The target is a tail fiber assembly protein from Proteus terrae. Its site combines short strands, neighboring loops and a helix face bearing hydrophobic and charged side chains.

Target sequence: MIFFSKTENGFFDTDAHKYELPHDVVEIDETSYKNIISQHKNYGFLISSNDDGFPILIDTSIEQKKAENISFLSSELDRTEDAIKKLKRVIDRNIATEEERQHFDDLEVYSIELMRVRNQDGFPLKATFPNLPAWFK

Starting antibody Fv: VH: QVQLVQSGAEVKKPGSSVKVSCKVSGGTLSNLYVNWVRQAPGQGLEWMGRINPTSGFKNYAQKFQGRVTITADESTSTAYMELSSLRSEDTAVYYCARQYQYDPLDIWGQGTMVTVSS VL: DIQMTQSPSSLSASVGDRVTITCQASQDIGFLLNWYQHKPGKAPNLLISDASKLQTGVPSRFSGSGSGTHFTFTISSLQPEDIATYYCQHLFLLSEATFGQGTKLEIK

Computed backbone of the complex, before any changes:
Amino acid sequence: MIFFSKTENGFFDTDAHKYELPHDVVEIDETSYKNIISQHKNYGFLISSNDDGFPILIDTSIEQKKAENISFLSSELDRTEDAIKKLKRVIDRNIATEEERQHFDDLEVYSIELMRVRNQDGFPLKATFPNLPAWFK
Amino acid sequence: QVQLVQSGAEVKKPGSSVKVSCKVSGGTLSNLYVNWVRQAPGQGLEWMGRINPTSGFKNYAQKFQGRVTITADESTSTAYMELSSLRSEDTAVYYCARQYQYDPLDIWGQGTMVTVSS
Amino acid sequence: DIQMTQSPSSLSASVGDRVTITCQASQDIGFLLNWYQHKPGKAPNLLISDASKLQTGVPSRFSGSGSGTHFTFTISSLQPEDIATYYCQHLFLLSEATFGQGTKLEIK
């Protein structure tokens, strides 16, 4: 049987696990549970509760998706620039290995493609990121 | 963004207790569970329990029921795991990990080595 | 309680090989299965959520599939940096979390 707790904002499956249930649980049919989990997992709805203690879906997924794309872009730009700076030292001193020069070239292209993500239609809600160079974790 | 910072390594004698802290920074405790997972040398990952820091609601793995106590202090954004009646088999790295609502364990603390030796 | 059985327990493969790891749940868990990579001296790293959802920043050579009780994790072309132990895990909100036994992956 599936139960939902408002205080825990969470579901319990008493057939799968033994629990000490919160005192505020309400029983949820399996179809409603699966739909709620699917909407949360696939479309980014938040799970909350109404005044009667039943689960409801809240659509904050747009703002969350925007924030995730912005954060990922910023993080990738920062670590790419750091790696470029480290390789630049051996490039400028004309002591780079062939591998180091190739890595530098790969990162320069990746960095340029990352900077263009902000210009995509629908950014930041929609974002298509460039392929990561295989050696650049 | 959210980070989990754990307390330092500890050396303990059999029969004593250890209390590991996990400070959550860079976010709120709302809709967040703190999970505890350990790995003994040569062993796999082993889930110990979790707490909802807001409500105090907690679950323990059956194996640790009666020896583990998981607590949280909202005012300091810190969760704690206390393991009592320590044995040499409790020598492990102990991790805290966050669980946001129905999401997997995406952010982990750095780990705390606990060594139990006579 | 739900048990997770991972196979194989260890695996040795060459760079460029396709690697497959399986995970079986003792009960139907739908798609609520995650895959983690764990390297010595580091915290576990989430690779795949909900059977098949590749996490941000994870290389596309990693993939997952399955539902119900049988799940598969695949590395399409093994790289040297993929040496690690891999764990499947069932995580249902407010249930016990359960890890598989792990698969230690080594390069020949």

Antibody residues are marked heavy or light and numbered sequentially along each chain; unmarked residues belong to the target. All structures and binding outcomes here, however plausible, are computed rather than measured. The reference is the best design so far, initially the starting antibody.

## Design 1

Problem: Heavy Phe57 lies against target Glu8, Phe12 and Pro22, and light Asp50 forms a salt bridge with target Lys41. Would a variant with leucine in place of heavy Phe57 and tyrosine in place of light Asp50 beat the reference?

Solution: Probably not; it is predicted to fall short. No reliable pose emerges, but losing aromatic packing, the charge pair or both could be responsible.

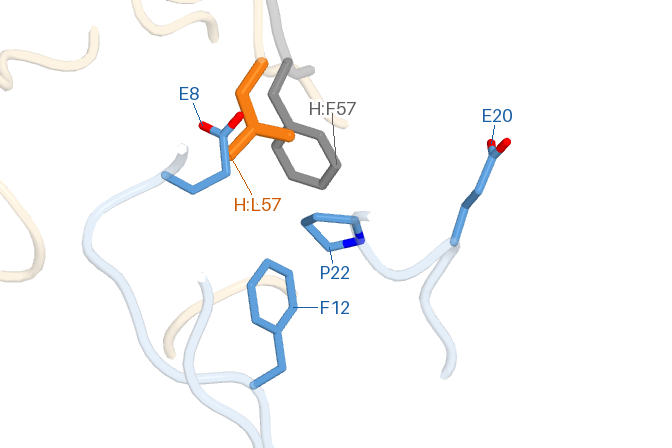
Leucine (orange) in place of heavy Phe57 (gray), overlaid on the reference pose near target Glu8, Phe12 and Pro22 (blue). These views use one predicted model apiece and draw its polar contacts as dashes; the text follows the consensus of the predictions, so the two can differ.

## Design 2

Problem: This design has serine in place of heavy Thr28, arginine in place of heavy Tyr33 and tyrosine in place of light Phe92. Originally, the first makes no steady contact, the second hydrogen-bonds to Glu8, and the third touches Phe11, Phe12, Asp13 and target Tyr33. Would you expect a looser hold?

Solution: No, the predicted hold tightens, and this becomes the reference. Heavy Arg33 forms a salt bridge with Glu8 and bonds to the Glu8 and Asn9 backbones. Light Tyr92 hydrogen-bonds to Asp13, light Leu94 gains a backbone bond with Phe11, and heavy Ser28 stays unengaged. Better partners for the target's acidic side chains probably help, though no substitution is isolated.

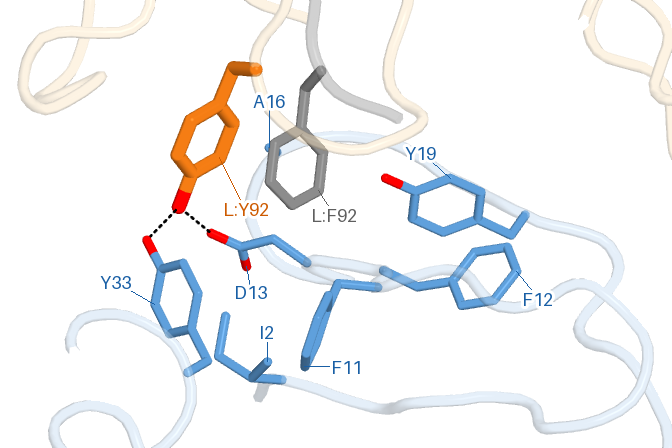
Tyrosine in place of light Phe92, near target Phe11, Asp13, Ala16 and Tyr33.

## Design 3

Problem: Heavy Ser55 hydrogen-bonds to Glu8 and heavy Asp103 to His40, while light Asp50 pairs with Lys41. Would isoleucine, glutamine and glutamate in their respective places be worth keeping?

Solution: No, predicted binding declines sharply. Without a dependable pose, disruption of those polar contacts is only a plausible explanation.

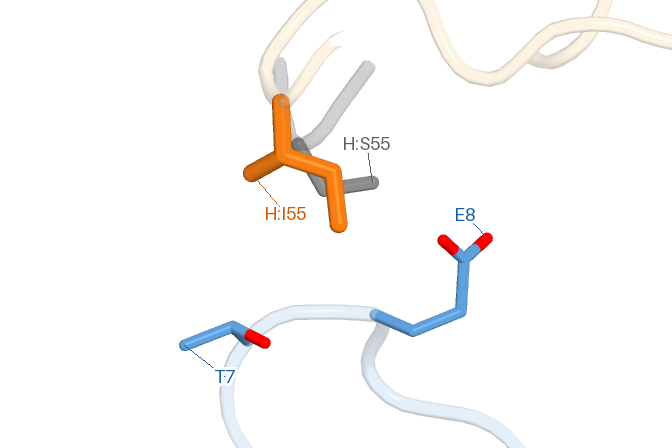
Isoleucine in place of heavy Ser55, near target Thr7 and Glu8.

## Design 4

Problem: Heavy Arg33 pairs with Glu8, light Lys53 bonds to the Lys41 backbone, and light Tyr92 bonds to Asp13. Do tyrosine, arginine and phenylalanine in their respective places push affinity up or down?

Solution: Far down, in the prediction. The pose is uncertain, but the two reversions remove groups that engaged Glu8 and Asp13. Light Arg53 may also contribute.

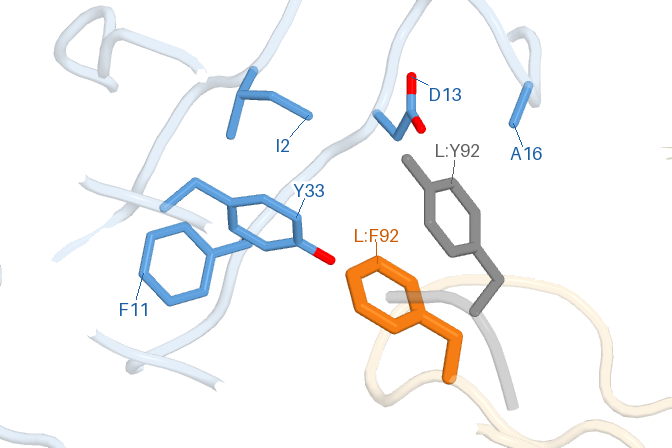
Phenylalanine in place of light Tyr92, near target Asp13, Ala16 and Tyr33.

## Design 5

Problem: Imagine histidine in place of heavy Ser55 and phenylalanine in place of light Tyr92, replacing hydrogen-bond partners of Glu8 and Asp13. How would affinity compare?

Solution: Predicted affinity is lower than the reference's. Heavy His55 engages Thr7 instead of Glu8, light Phe92 touches Asp13 without bonding, and heavy Arg33 loses its salt bridge. Poorer engagement of both acidic residues is the likely cost.

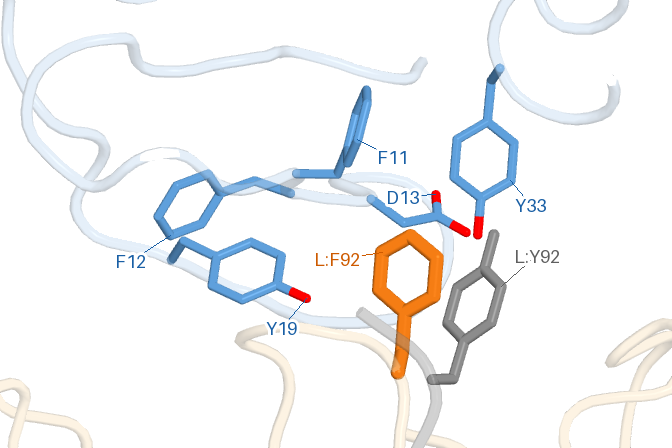
Phenylalanine in place of light Tyr92, near target Asp13 and Tyr33, with the reference overlaid on the new pose.

## Design 6

Problem: Heavy Asn31 only grazes Asn9. True or false: arginine in its place would outperform the reference.

Solution: False, the two are predicted to tie, so the reference stands. The arginine reaches Leu46 and bonds to the Ile47 backbone. Restraining a long, flexible side chain may offset those gains.

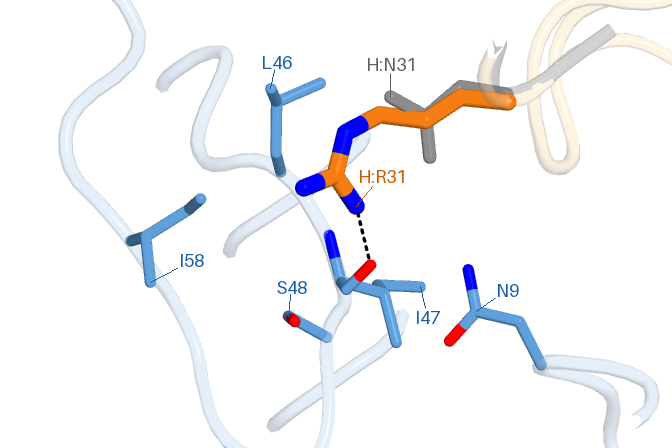
Arginine in place of heavy Asn31, near target Asn9, Leu46 and Ile47, with the reference overlaid on the new pose.

## Design 7

Problem: Light Leu32 rests against Lys41. If a variant with phenylalanine in its place were built, would it beat the reference?

Solution: Probably not; they are computed to be about even, and leucine stays. The ring adds contact with Ile37, but light Leu94 loses its backbone bond with Phe11, possibly cancelling the benefit.

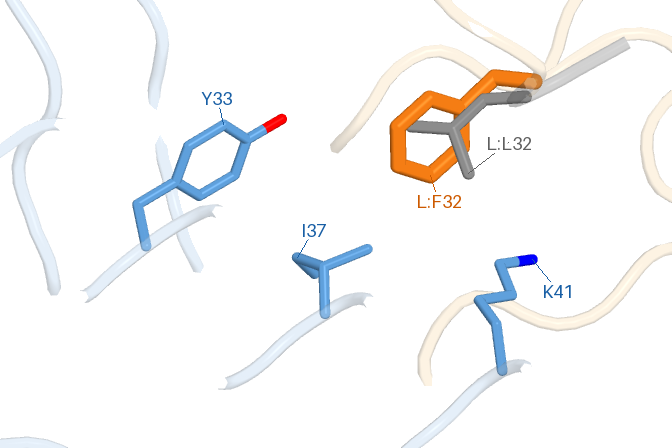
Phenylalanine in place of light Leu32, near target Tyr33, Ile37 and Lys41.

## Design 8

Problem: Heavy Tyr102 contacts Gly10, Phe11, Ile37 and Ile47, bonding to the Phe11 backbone and, through its own backbone, to Lys41. Would you expect isoleucine in its place to loosen the hold?

Solution: No, the modelled hold tightens, giving a new reference. Heavy Ile102 nestles among Ile37, His40, Lys41 and Ile47 and keeps the Lys41 bond. Heavy Asp103 gains a salt bridge with Lys41. The smaller, branched side chain probably lets this loop fit the helix better.

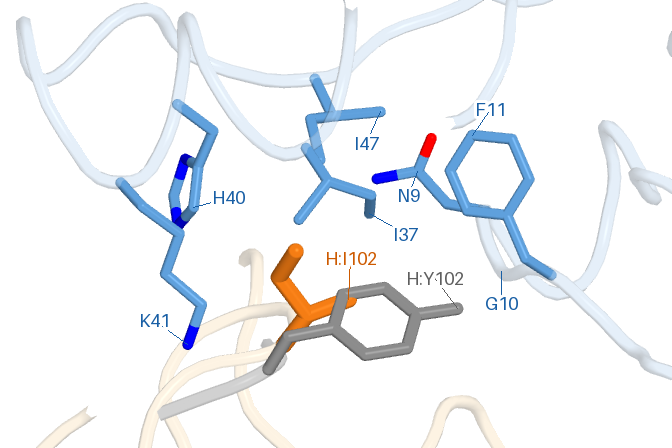
Isoleucine in place of heavy Tyr102, near target Phe11, Ile37, His40, Lys41 and Ile47.

## Design 9

Problem: Heavy Ser55 bonds to Glu8; light Leu93 touches Phe11, Asp13 and target Tyr33; and light Glu96 touches His17. Would proline, phenylalanine and aspartate in their respective places be worth adopting?

Solution: No, predicted binding declines. Light Phe93 adds contact with target Ile2, but heavy Pro55 touches Glu8 without bonding and the shorter light Asp96 leaves His17. Those losses may outweigh the extra packing.

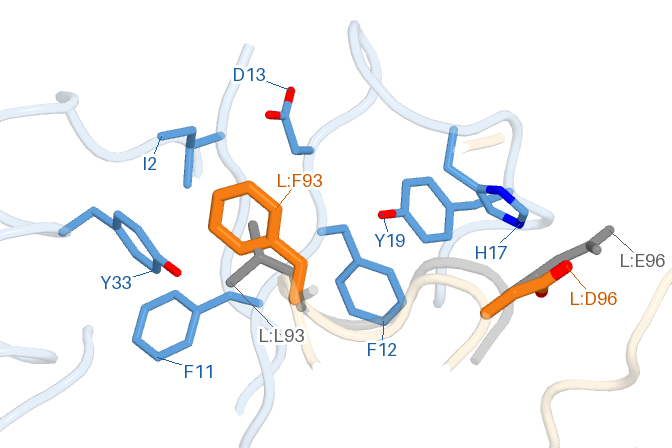
Phenylalanine and aspartate in place of light Leu93 and light Glu96, near target Ile2, Phe11 and His17.

## Design 10

Problem: Does aspartate in place of heavy Ser55, a hydrogen-bond partner of Glu8, move affinity up or down?

Solution: Down, as computed. The aspartate puts a negative charge beside Glu8, and heavy Arg33 and heavy Asn52 lose bonds to the nearby target backbone. Repulsion probably compounds the loss of serine's well-placed hydroxyl.

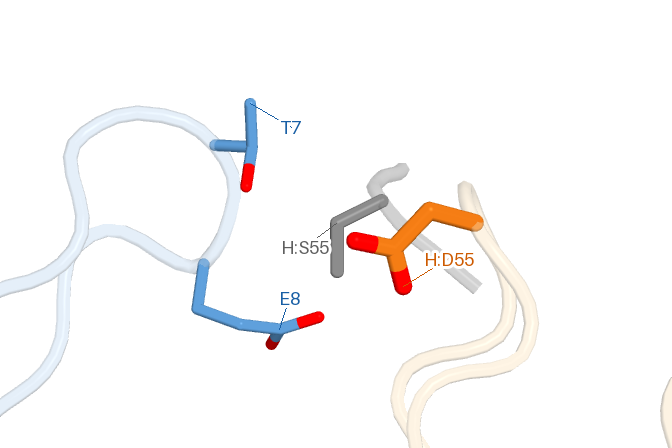
Aspartate in place of heavy Ser55, near target Thr7 and Glu8.

## Design 11

Problem: Heavy Asp103 engages His40 and Lys41, light Leu94 lies along Gly10 to Phe12 with a backbone bond to Phe11, and light Glu96 touches His17. Imagine leucine, alanine and arginine in their respective places. How would affinity compare?

Solution: Predicted affinity is far lower, with no trustworthy pose. Removing a salt bridge, shrinking a packing side chain and reversing a charge could each contribute.

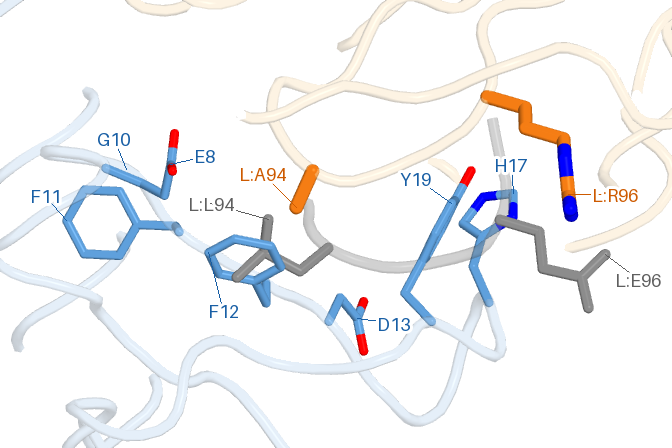
Alanine and arginine in place of light Leu94 and light Glu96, near target Phe11, Phe12 and His17.

## Design 12

Problem: Heavy Ser55 bonds to Glu8, light Phe31 leans on Lys41, and light Lys53 just brushes Lys41. True or false: phenylalanine, leucine and methionine in their respective places would outperform the reference.

Solution: False, the design is predicted to underperform. Heavy Phe55 touches Thr7 instead, neither new light residue makes steady contact, and heavy Ile102 loses Lys41. The grip on both Glu8 and Lys41 seems to suffer.

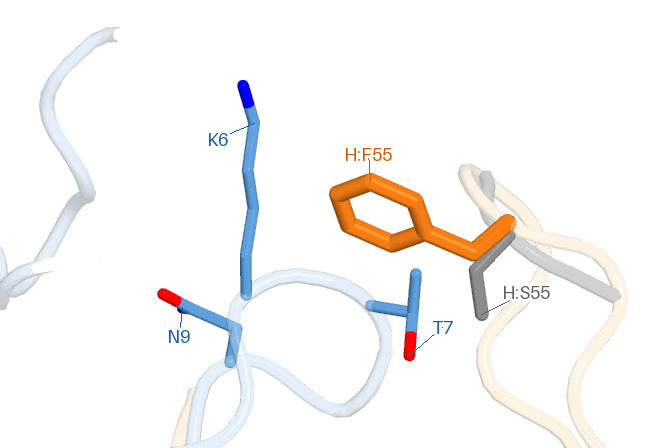
Phenylalanine in place of heavy Ser55, near target Lys6, Thr7 and Asn9, with the reference overlaid on the new pose.

## Design 13

Problem: Heavy Asn59 skims His17, light Leu94 packs along the strand and bonds to Phe11, and light Ser95 touches His17. Would glutamine, tyrosine and threonine in their respective places beat the reference?

Solution: Probably not; predicted binding falls short. Light Thr95 reaches Phe12 and Tyr19, but heavy Gln59 is unengaged, light Tyr94 keeps only Gly10, and heavy Arg33 loses its salt bridge. The bulky tyrosine may unseat the strand contacts, though it is not tested alone.

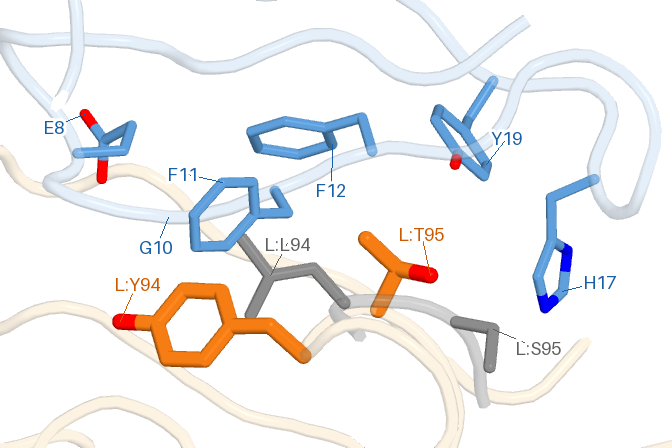
Tyrosine and threonine in place of light Leu94 and light Ser95, near target Gly10, Phe12 and Tyr19.

## Design 14

Problem: Light Gly30 makes no steady contact, and light Glu96 touches His17. Would you expect phenylalanine and proline in their respective places to loosen the hold?

Solution: No, the predicted hold tightens, and both are kept. Light Phe30 lies against Lys34 and Ile37, while light Pro96 retains His17. Light Asp28 gains a salt bridge with Lys34, although it also approaches the like-charged Glu30. Wider coverage of the helix may explain the gain, but either substitution could contribute.

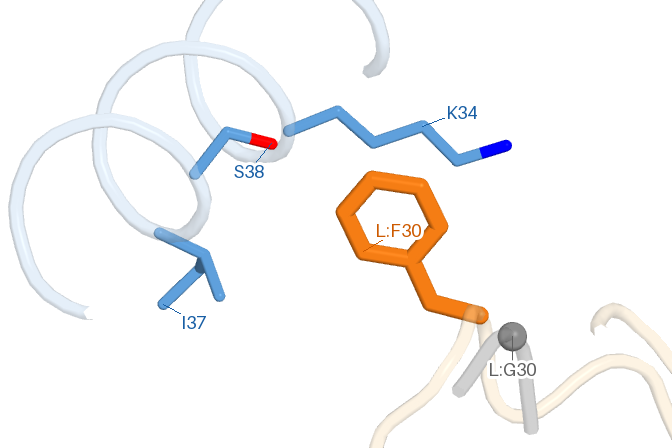
Phenylalanine in place of light Gly30, near target Lys34, Ile37 and Ser38.

## What the predictions favor

Design 14 is the overall best, predicted to bind far better than the start. It carries heavy Ser28, Arg33 and Ile102, and light Phe30, Tyr92 and Pro96.

Final sequence: VH: QVQLVQSGAEVKKPGSSVKVSCKVSGGSLSNLRVNWVRQAPGQGLEWMGRINPTSGFKNYAQKFQGRVTITADESTSTAYMELSSLRSEDTAVYYCARQYQIDPLDIWGQGTMVTVSS VL: DIQMTQSPSSLSASVGDRVTITCQASQDIFFLLNWYQHKPGKAPNLLISDASKLQTGVPSRFSGSGSGTHFTFTISSLQPEDIATYYCQHLYLLSPATFGQGTKLEIK

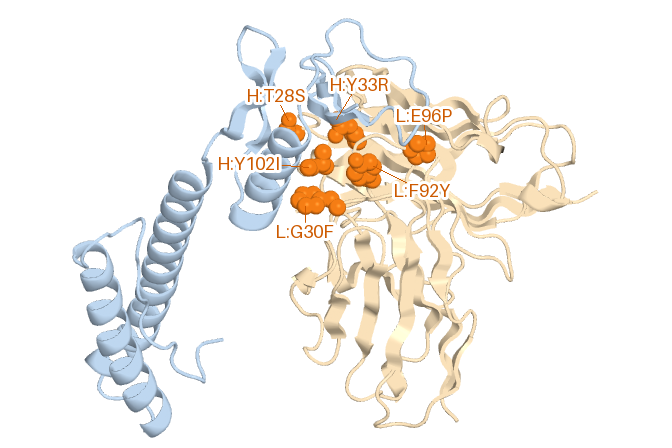
The final complex, with the target pale blue, the antibody pale orange and substituted side chains as orange spheres.

Around target Glu8, the predictions favor positive charge at heavy 33, small hydrogen-bond donors at heavy 52 and 55, and an aromatic ring at heavy 57. Along the target strand, they favor tyrosine at light 92 for Asp13 and leucine at light 94, with its backbone paired to Phe11. On the helix, they favor a compact hydrophobic residue at heavy 102, aromatics at light 30 and 31, and aspartates at heavy 103 and light 50 for Lys41. Most of these preferences rest on modelled contacts and grouped substitutions; only those at heavy 55 and 102 are tested alone.

The predictions argue against placing negative charge beside Glu8, replacing heavy Ser55, stripping Lys41 of its partners, or adding bulk at the expense of existing hydrogen bonds.